A minibinder against Malassezia Elongin-A

The surface of Malassezia Elongin-A that this minibinder covered was made of short helices and the loops joining them. Leucine, valine, proline and methionine formed a hydrophobic strip, with glutamines, aspartates and arginines around it.

Target sequence: MCRRALYDVGDMPYRVAAPLLQQCRPDQLRMIEDASPHLLEYSDELWHRACLRDFSELRKLHEDGTLPTPSSWRDLYRVRA

Starting binder, 76 residues: PDFRLEPVPEKDSFRVVDENGNVTNPPGGEVIEISPELFDIYLLAANRYFIEVEGDESFRSRYDRVLARYRARQAQ

Modelled complex:
Amino acid sequence: MCRRALYDVGDMPYRVAAPLLQQCRPDQLRMIEDASPHLLEYSDELWHRACLRDFSELRKLHEDGTLPTPSSWRDLYRVRA
Amino acid sequence: PDFRLEPVPEKDSFRVVDENGNVTNPPGGEVIEISPELFDIYLLAANRYFIEVEGDESFRSRYDRVLARYRARQAQ
């Protein structure tokens, strides 16, 4: 169940929200994006960081240059979690 | 609320400082659970920074909306 009212950034530009979003857990980040879809165009970089932080196999493949760039790091995170 | 935003250049980030000089959020890097209160405190400080330091009045309506939400939460 999403609690959109508690984590709604409204129409805040991504540049202003980004430092806060960088500190959010993946489940919180997803809730915020669900409430403020305008962020999705820019926030995939945060999911990229989350993938490499949370999944050592992905980090190793990335460092080795053998990890194909996904179309969405957000979707990759969801599949691997 | 009397929070201000301070840059943390070495982390390409900001910290929120209260009236007593206490830091209320960690500078970037660490993943934490952010309470709804901390969320609004950051947004208030950030919008005020752009209004007062950058002179961008377009952030004032955003500031007012977040402030109203923050105060409603405190009054429950």
């Amino acid at each position: 169940m999403c609690r959109r009212a508690l984590y709604d950034v409204g129409d805040m530009p991504y540049r202003v929200a980004a430092p806060l979003l960088q500190q959010c857990r993946p489940d919180q980040l997803r809730m915020i994006e669900d409430a403020s879809p305008h962020l999705l165009e820019y926030s995939d970089e945060l999911w990229h960081r989350a993938c490499l932080r949370d999944f050592s196999e992905l980090r190793k493949l990335h460092e080795d240059g053998t990890l194909p760039t996904p179309s969405s790091w957000r979707d990759l995170y969801r599949v691997r979690a | 609320p009397d929070f201000r935003l301070e840059p943390v250049p070495e982390k390409d980030s900001f910290r929120v400082v209260d009236e007593n000089g206490n830091v209320t959020n960690p500078p970037g890097g660490e993943v934490i659970e952010i309470s709804p209160e901390l969320f609004d405190i950051y947004l208030l400080a950030a919008n005020r920074y752009f209004i007062e330091v950058e002179g961008d009045e377009s952030f004032r309506s955003r500031y007012d909306r977040v402030l109203a939400r923050y105060r409603a939460r405190q009054a429950q």

All structures and binding outcomes here were computed, and none was measured. Each trial made one or more swaps in the current lead, the best design up to that point.

Trial 1 made F39→E in the binder's first helix, where the phenylalanine lay against target Y7, V9, L20 and I32. The predicted effect on binding was detrimental, and the swap was dropped. The variant could not be placed reliably on the target, probably because a carboxylate pays heavily to shed its water among such nonpolar neighbours.

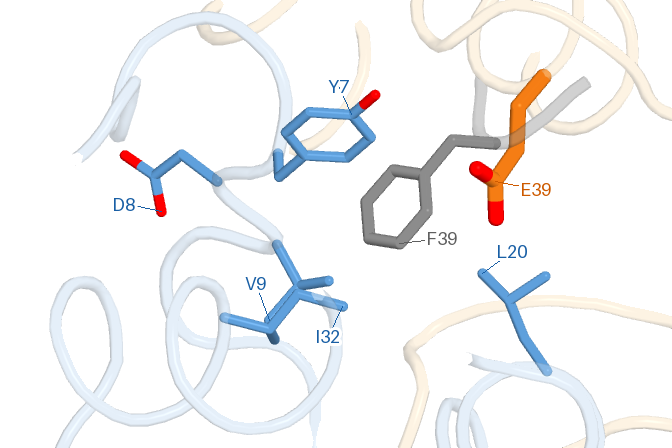
F39→E overlaid on the earlier pose near target Y7, V9, L20 and I32, with the old side chain gray, the new one orange and target residues blue. Each close-up shows one of several predicted models, with close polar atoms joined by dashes; the description keeps to bonds found in a majority of the models.

Trial 2 combined P26→H in a binder loop with F59→V, R62→E and V66→M in the second helix. P26 had rested on target Q23 and hydrogen-bonded to it through the backbone, while F59 met target V16, R62 met target P13, and V66 grazed target M12. This variant was predicted to bind far less tightly than the current lead and was discarded. No dependable model emerged. A glutamate near target D8 and D11 may have been repelled, but no single swap could be blamed.

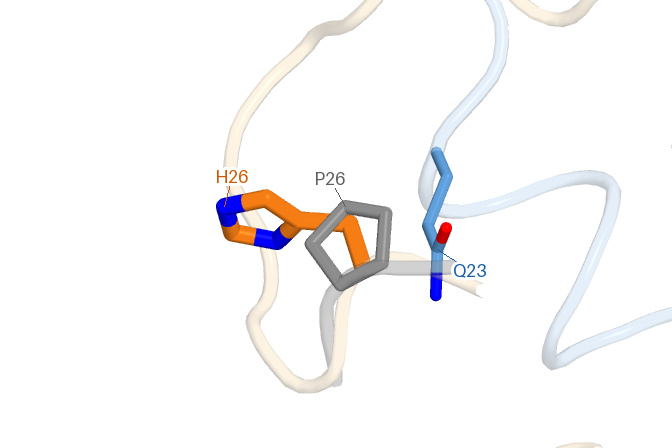
P26→H beside target Q23.

Trial 3 tried P36→Y at the start of the first helix, where the proline touched target L6. In the prediction it seemed to hurt binding badly, and proline stayed. The binder's placement was uncertain, so I could only suspect that the large ring crowded this end of the interface.

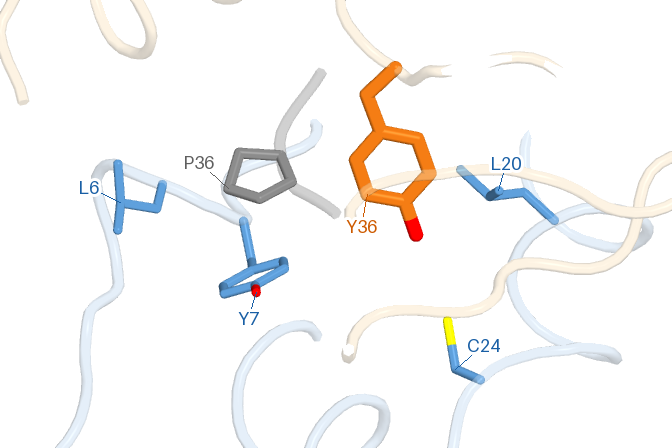
P36→Y overlaid on the earlier pose, with target L6, Y7, L20 and C24.

Trial 4 made N25→E at a loop asparagine that only brushed target Q23. With glutamate in place, predicted engagement was far worse, and the starting design remained the current lead. There was no trustworthy pose to inspect. So faint a contact hardly explained the loss, which suggested that the new charge was unwelcome.

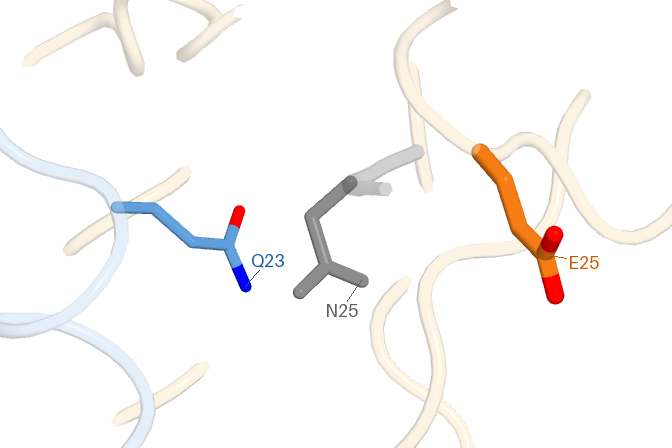
N25→E next to target Q23.

Trial 5 paired I32→T with P36→D. Binder I32 had shared a backbone hydrogen bond with target Q23, and P36 had leaned on target L6. The computed effect was strongly favorable, and this became the current lead. T32 only skimmed target Q23, C24 and R25, but D36 hydrogen-bonded to target Y7. Binder R62 gained contact with target V9 and G10, and binder R69 bonded to the backbone of target L6, although some nonpolar contacts lapsed. Aspartate suits the start of a helix and may have helped reseat the binder, but neither swap was tested alone.

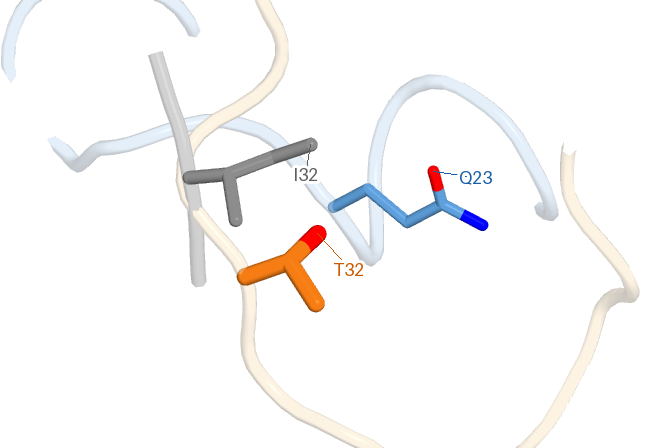
I32→T alongside target Q23.

Trial 6 made F50→W farther along the first helix, where the ring sat on target P13 and V16. The variant was expected to bind much less tightly and was set aside. Tryptophan reached the same residues, while the distant bond from binder D36 to target Y7 disappeared. Perhaps the bulkier indole levered the helix out of position.

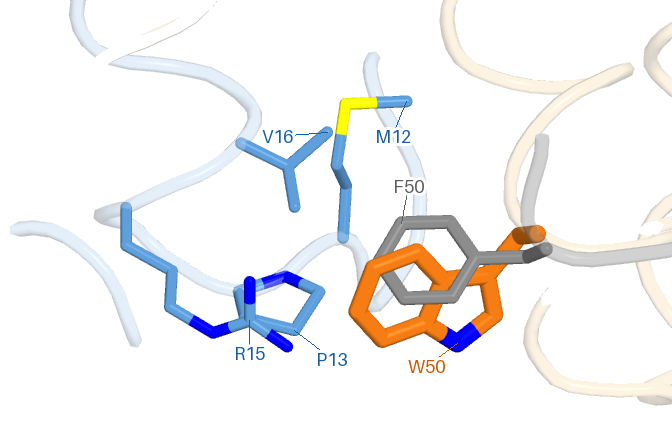
F50→W with target M12, P13, R15 and V16.

Trial 7 combined E33→R, at a loop residue lying along target R25, with D36→E, at the partner of target Y7. The pair seemed not to matter for predicted binding and was not kept. R33 found no lasting partner, E36 rested on target L6, and binder F39 picked up target L6 and V9. Either the lost contacts were dispensable or the added packing offset them.

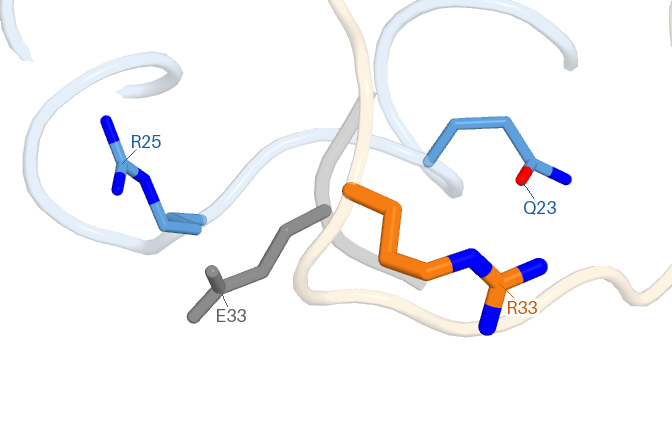
E33→R near target Q23 and R25.

Trial 8 returned to the phenylalanine over target P13 and V16 with F50→L. With leucine there, the target was engaged better in the model, and the variant became the current lead. L50 kept both partners, while binder F14 gained target P19 and binder F59 gained target D11 and M12. Set beside the tryptophan result, this suggested that a smaller hydrophobic side chain let its neighbours settle closer.

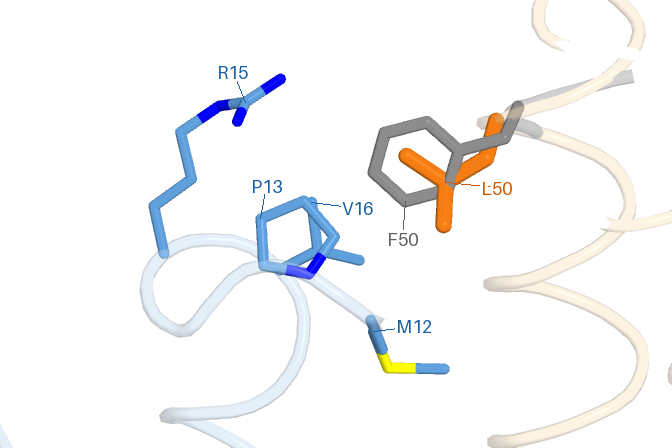
F50→L with target M12, P13, R15 and V16.

Trial 9 brought together L5→M, N25→D, F39→Y and E54→L. L5 had grazed target V16, N25 now hydrogen-bonded to target Q23, F39 lay against target Y7, L20 and I32, and E54 formed a salt bridge with target R15. The predicted effect was severely detrimental, and none was kept. M5 reached target V16 and P19, and Y39 added a bond to the backbone of target L6, but D25 and L54 made no stable contact. Binder Y42 also lost its bond to the backbone of target V16. The acid at position 25 echoed trial 4, though the missing salt bridge or the added hydroxyl could also have contributed.

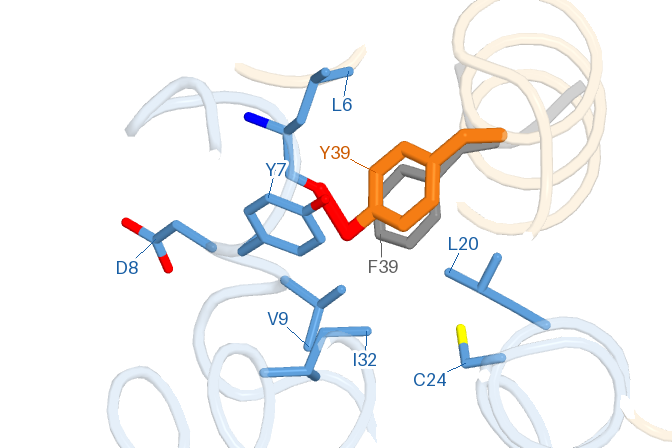
F39→Y among target L6, Y7, V9, L20 and I32.

Trial 10 made N25→F, replacing the amide bonded to target Q23. This variant was predicted to bind about as tightly as the current lead, which stood. The ring spread across target P19, L20 and Q23, while binder I34 and R69 lost hydrogen bonds to the target backbone. It looked like an even trade of polar bonds for nonpolar packing.

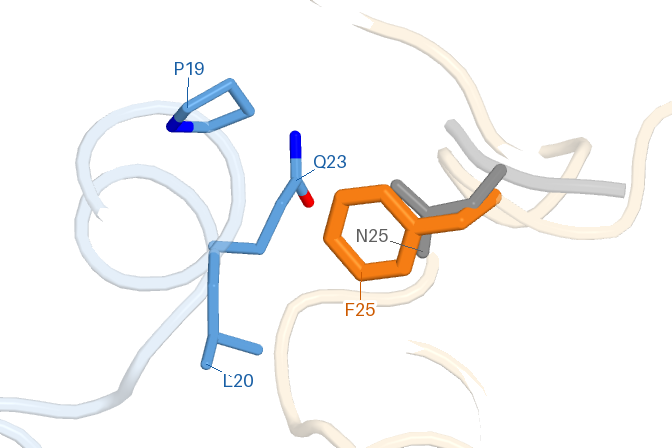
N25→F with target P19, L20 and Q23.

Trial 11 tried F39→M at the ring contacting target Y7, L20 and I32. It appeared to make little difference to computed binding and was not adopted. Methionine lay on target L6, Y7 and L20, and several hydrogen bonds shifted elsewhere. Unlike glutamate, it preserved the hydrophobic character that this site apparently needed more than an aromatic ring.

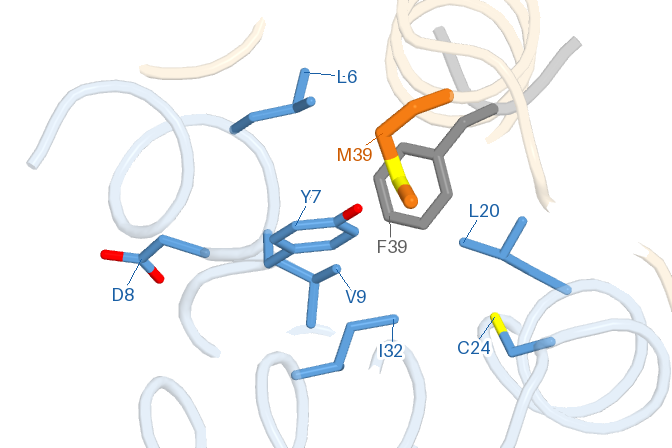
F39→M among target L6, Y7, V9, L20 and I32.

Trial 12 made R62→K. The arginine had held target D8 by a salt bridge and a bond to its backbone, while lying across target V9 and G10. With lysine in place, the target was modelled as engaged about equally well, and arginine stayed. K62 retained the backbone bond and the contact with target V9, so another long, positive side chain seemed sufficient even without the salt bridge.

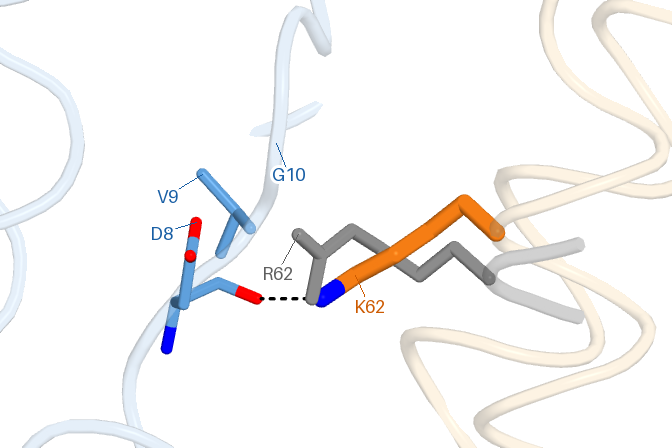
R62→K beside target D8, V9 and G10.

Trial 13 combined F14→Y, D36→K, A46→V and L50→P. F14, on a strand, had covered target V16 and P19. In the first helix, D36 bonded to target Y7, A46 touched target M12, and L50 met target P13 and V16. The effect on predicted binding was sharply unfavorable, and the set was dropped. No reliable complex was obtained. I suspected the proline most, since it breaks the hydrogen bonding within a helix, but the swaps could not be separated.

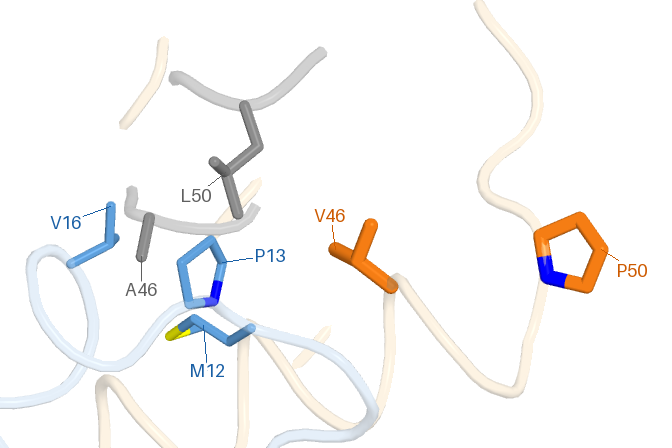
A46→V and L50→P overlaid on the earlier pose, with target M12, P13 and V16.

Trial 14 made L5→V, S13→N, P26→H and Y42→R. The first three positions had lightly touched target V16, P19 and Q23, respectively, whereas Y42 lay on target P19 and L20 and bonded to the backbone of target V16. The variant was computed to bind far more weakly and was rejected. R42 kept only target L20, the other three lost touch, and binder F14 came away from target V16 and P19. A charge in the hydrophobic strip was a plausible cause, although P26→H had also been in the poor combination of trial 2.

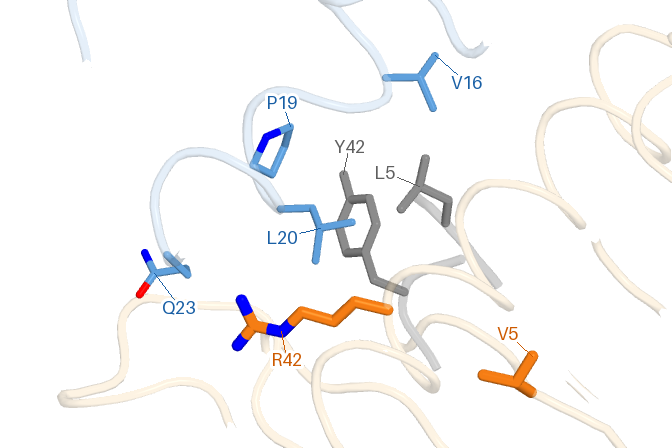
Y42→R and L5→V near target V16, P19, L20 and Q23.

Trial 15 made T24→L at a loop position with no persistent target contact. It seemed immaterial to predicted binding, and threonine stayed. Leucine found no partner either, which probably explained the result. Binder N25 lost its bond to target Q23 at no evident cost.

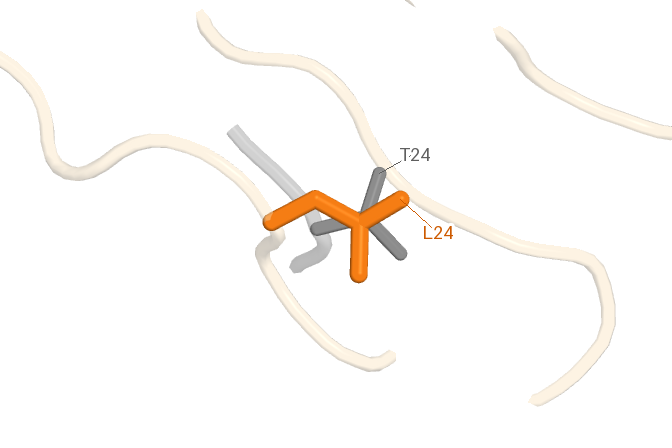
T24→L, with no target residue close enough to draw.

Trial 16 combined N25→F, P26→S, E30→D and F39→M. N25 had bonded to target Q23, P26 brushed it, E30 had no regular partner, and F39 met target Y7, L20 and I32. With these in place, predicted engagement was better, and all four passed into the current lead. F25 and M39 packed as they had singly, D30 grazed target Q23, and the backbones of binder S26 and T32 bonded to that glutamine. Binder V31 gained target R25 and binder I34 gained target L20, though I34 lost its bond to target Q23 and binder D36 its bond to target Y7. Because N25→F and F39→M had each been neutral, the gain presumably came from the other loop swaps or from the combination.

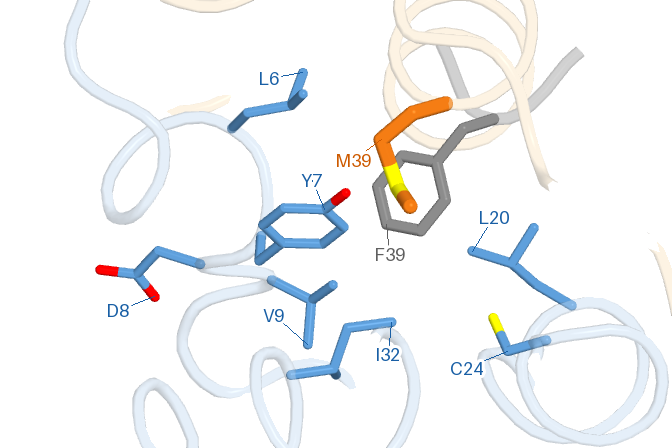
F39→M with target L6, Y7, V9, L20 and I32.

Trial 17 paired L43→V, at a residue touching target V9, with F59→M, at one covering target D11 and M12. The predicted effect was neutral, and the current lead was unchanged. V43 still reached target V9, and M59 kept only target D11. Other contacts were exchanged nearby, suggesting that the interface could absorb modest changes in hydrophobic shape here.

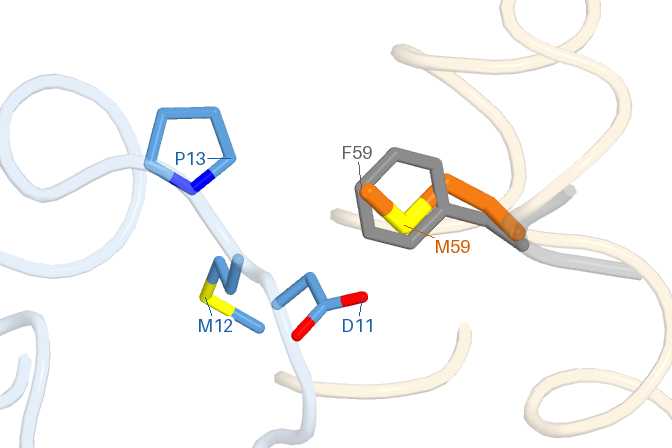
F59→M beside target D11, M12 and P13.

The best design overall came from trial 16 and was predicted to bind far better than the start. It carried N25→F, P26→S, E30→D, I32→T, P36→D, F39→M and F50→L.

Final sequence: PDFRLEPVPEKDSFRVVDENGNVTFSPGGDVTEISDELMDIYLLAANRYLIEVEGDESFRSRYDRVLARYRARQAQ

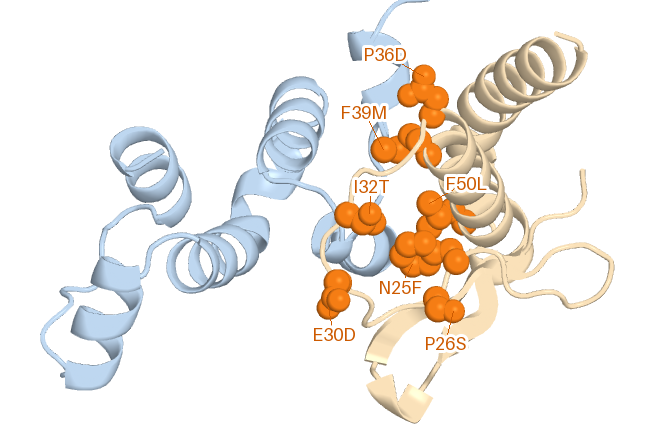
The final complex, with the target pale blue, the binder pale orange and side chains that differ from the start as orange spheres.

The predictions favored a hydrophobic helix face along the target's strip. That meant methionine or phenylalanine at binder position 39 against target Y7 and L20, tyrosine at 42 bonding to the backbone of target V16, leucine or valine at 43 on target V9, and leucine at 50 over target P13 and V16. In the binder loop, they favored backbone hydrogen bonds to target Q23 and accepted asparagine or phenylalanine at 25. Threonine at 32 and aspartate at 36 were favored as a pair. Around the rim, the best model matched charges, with binder E33, D36 and E54 facing target R25, R3 and R15, and binder R62, for which lysine also served, facing target D8.

The clearest things to avoid were glutamate at binder positions 25 or 39, tyrosine at 36 and tryptophan at 50. Proline at 50, arginine at 42 and histidine at 26 also looked risky, though they were tried only alongside other swaps.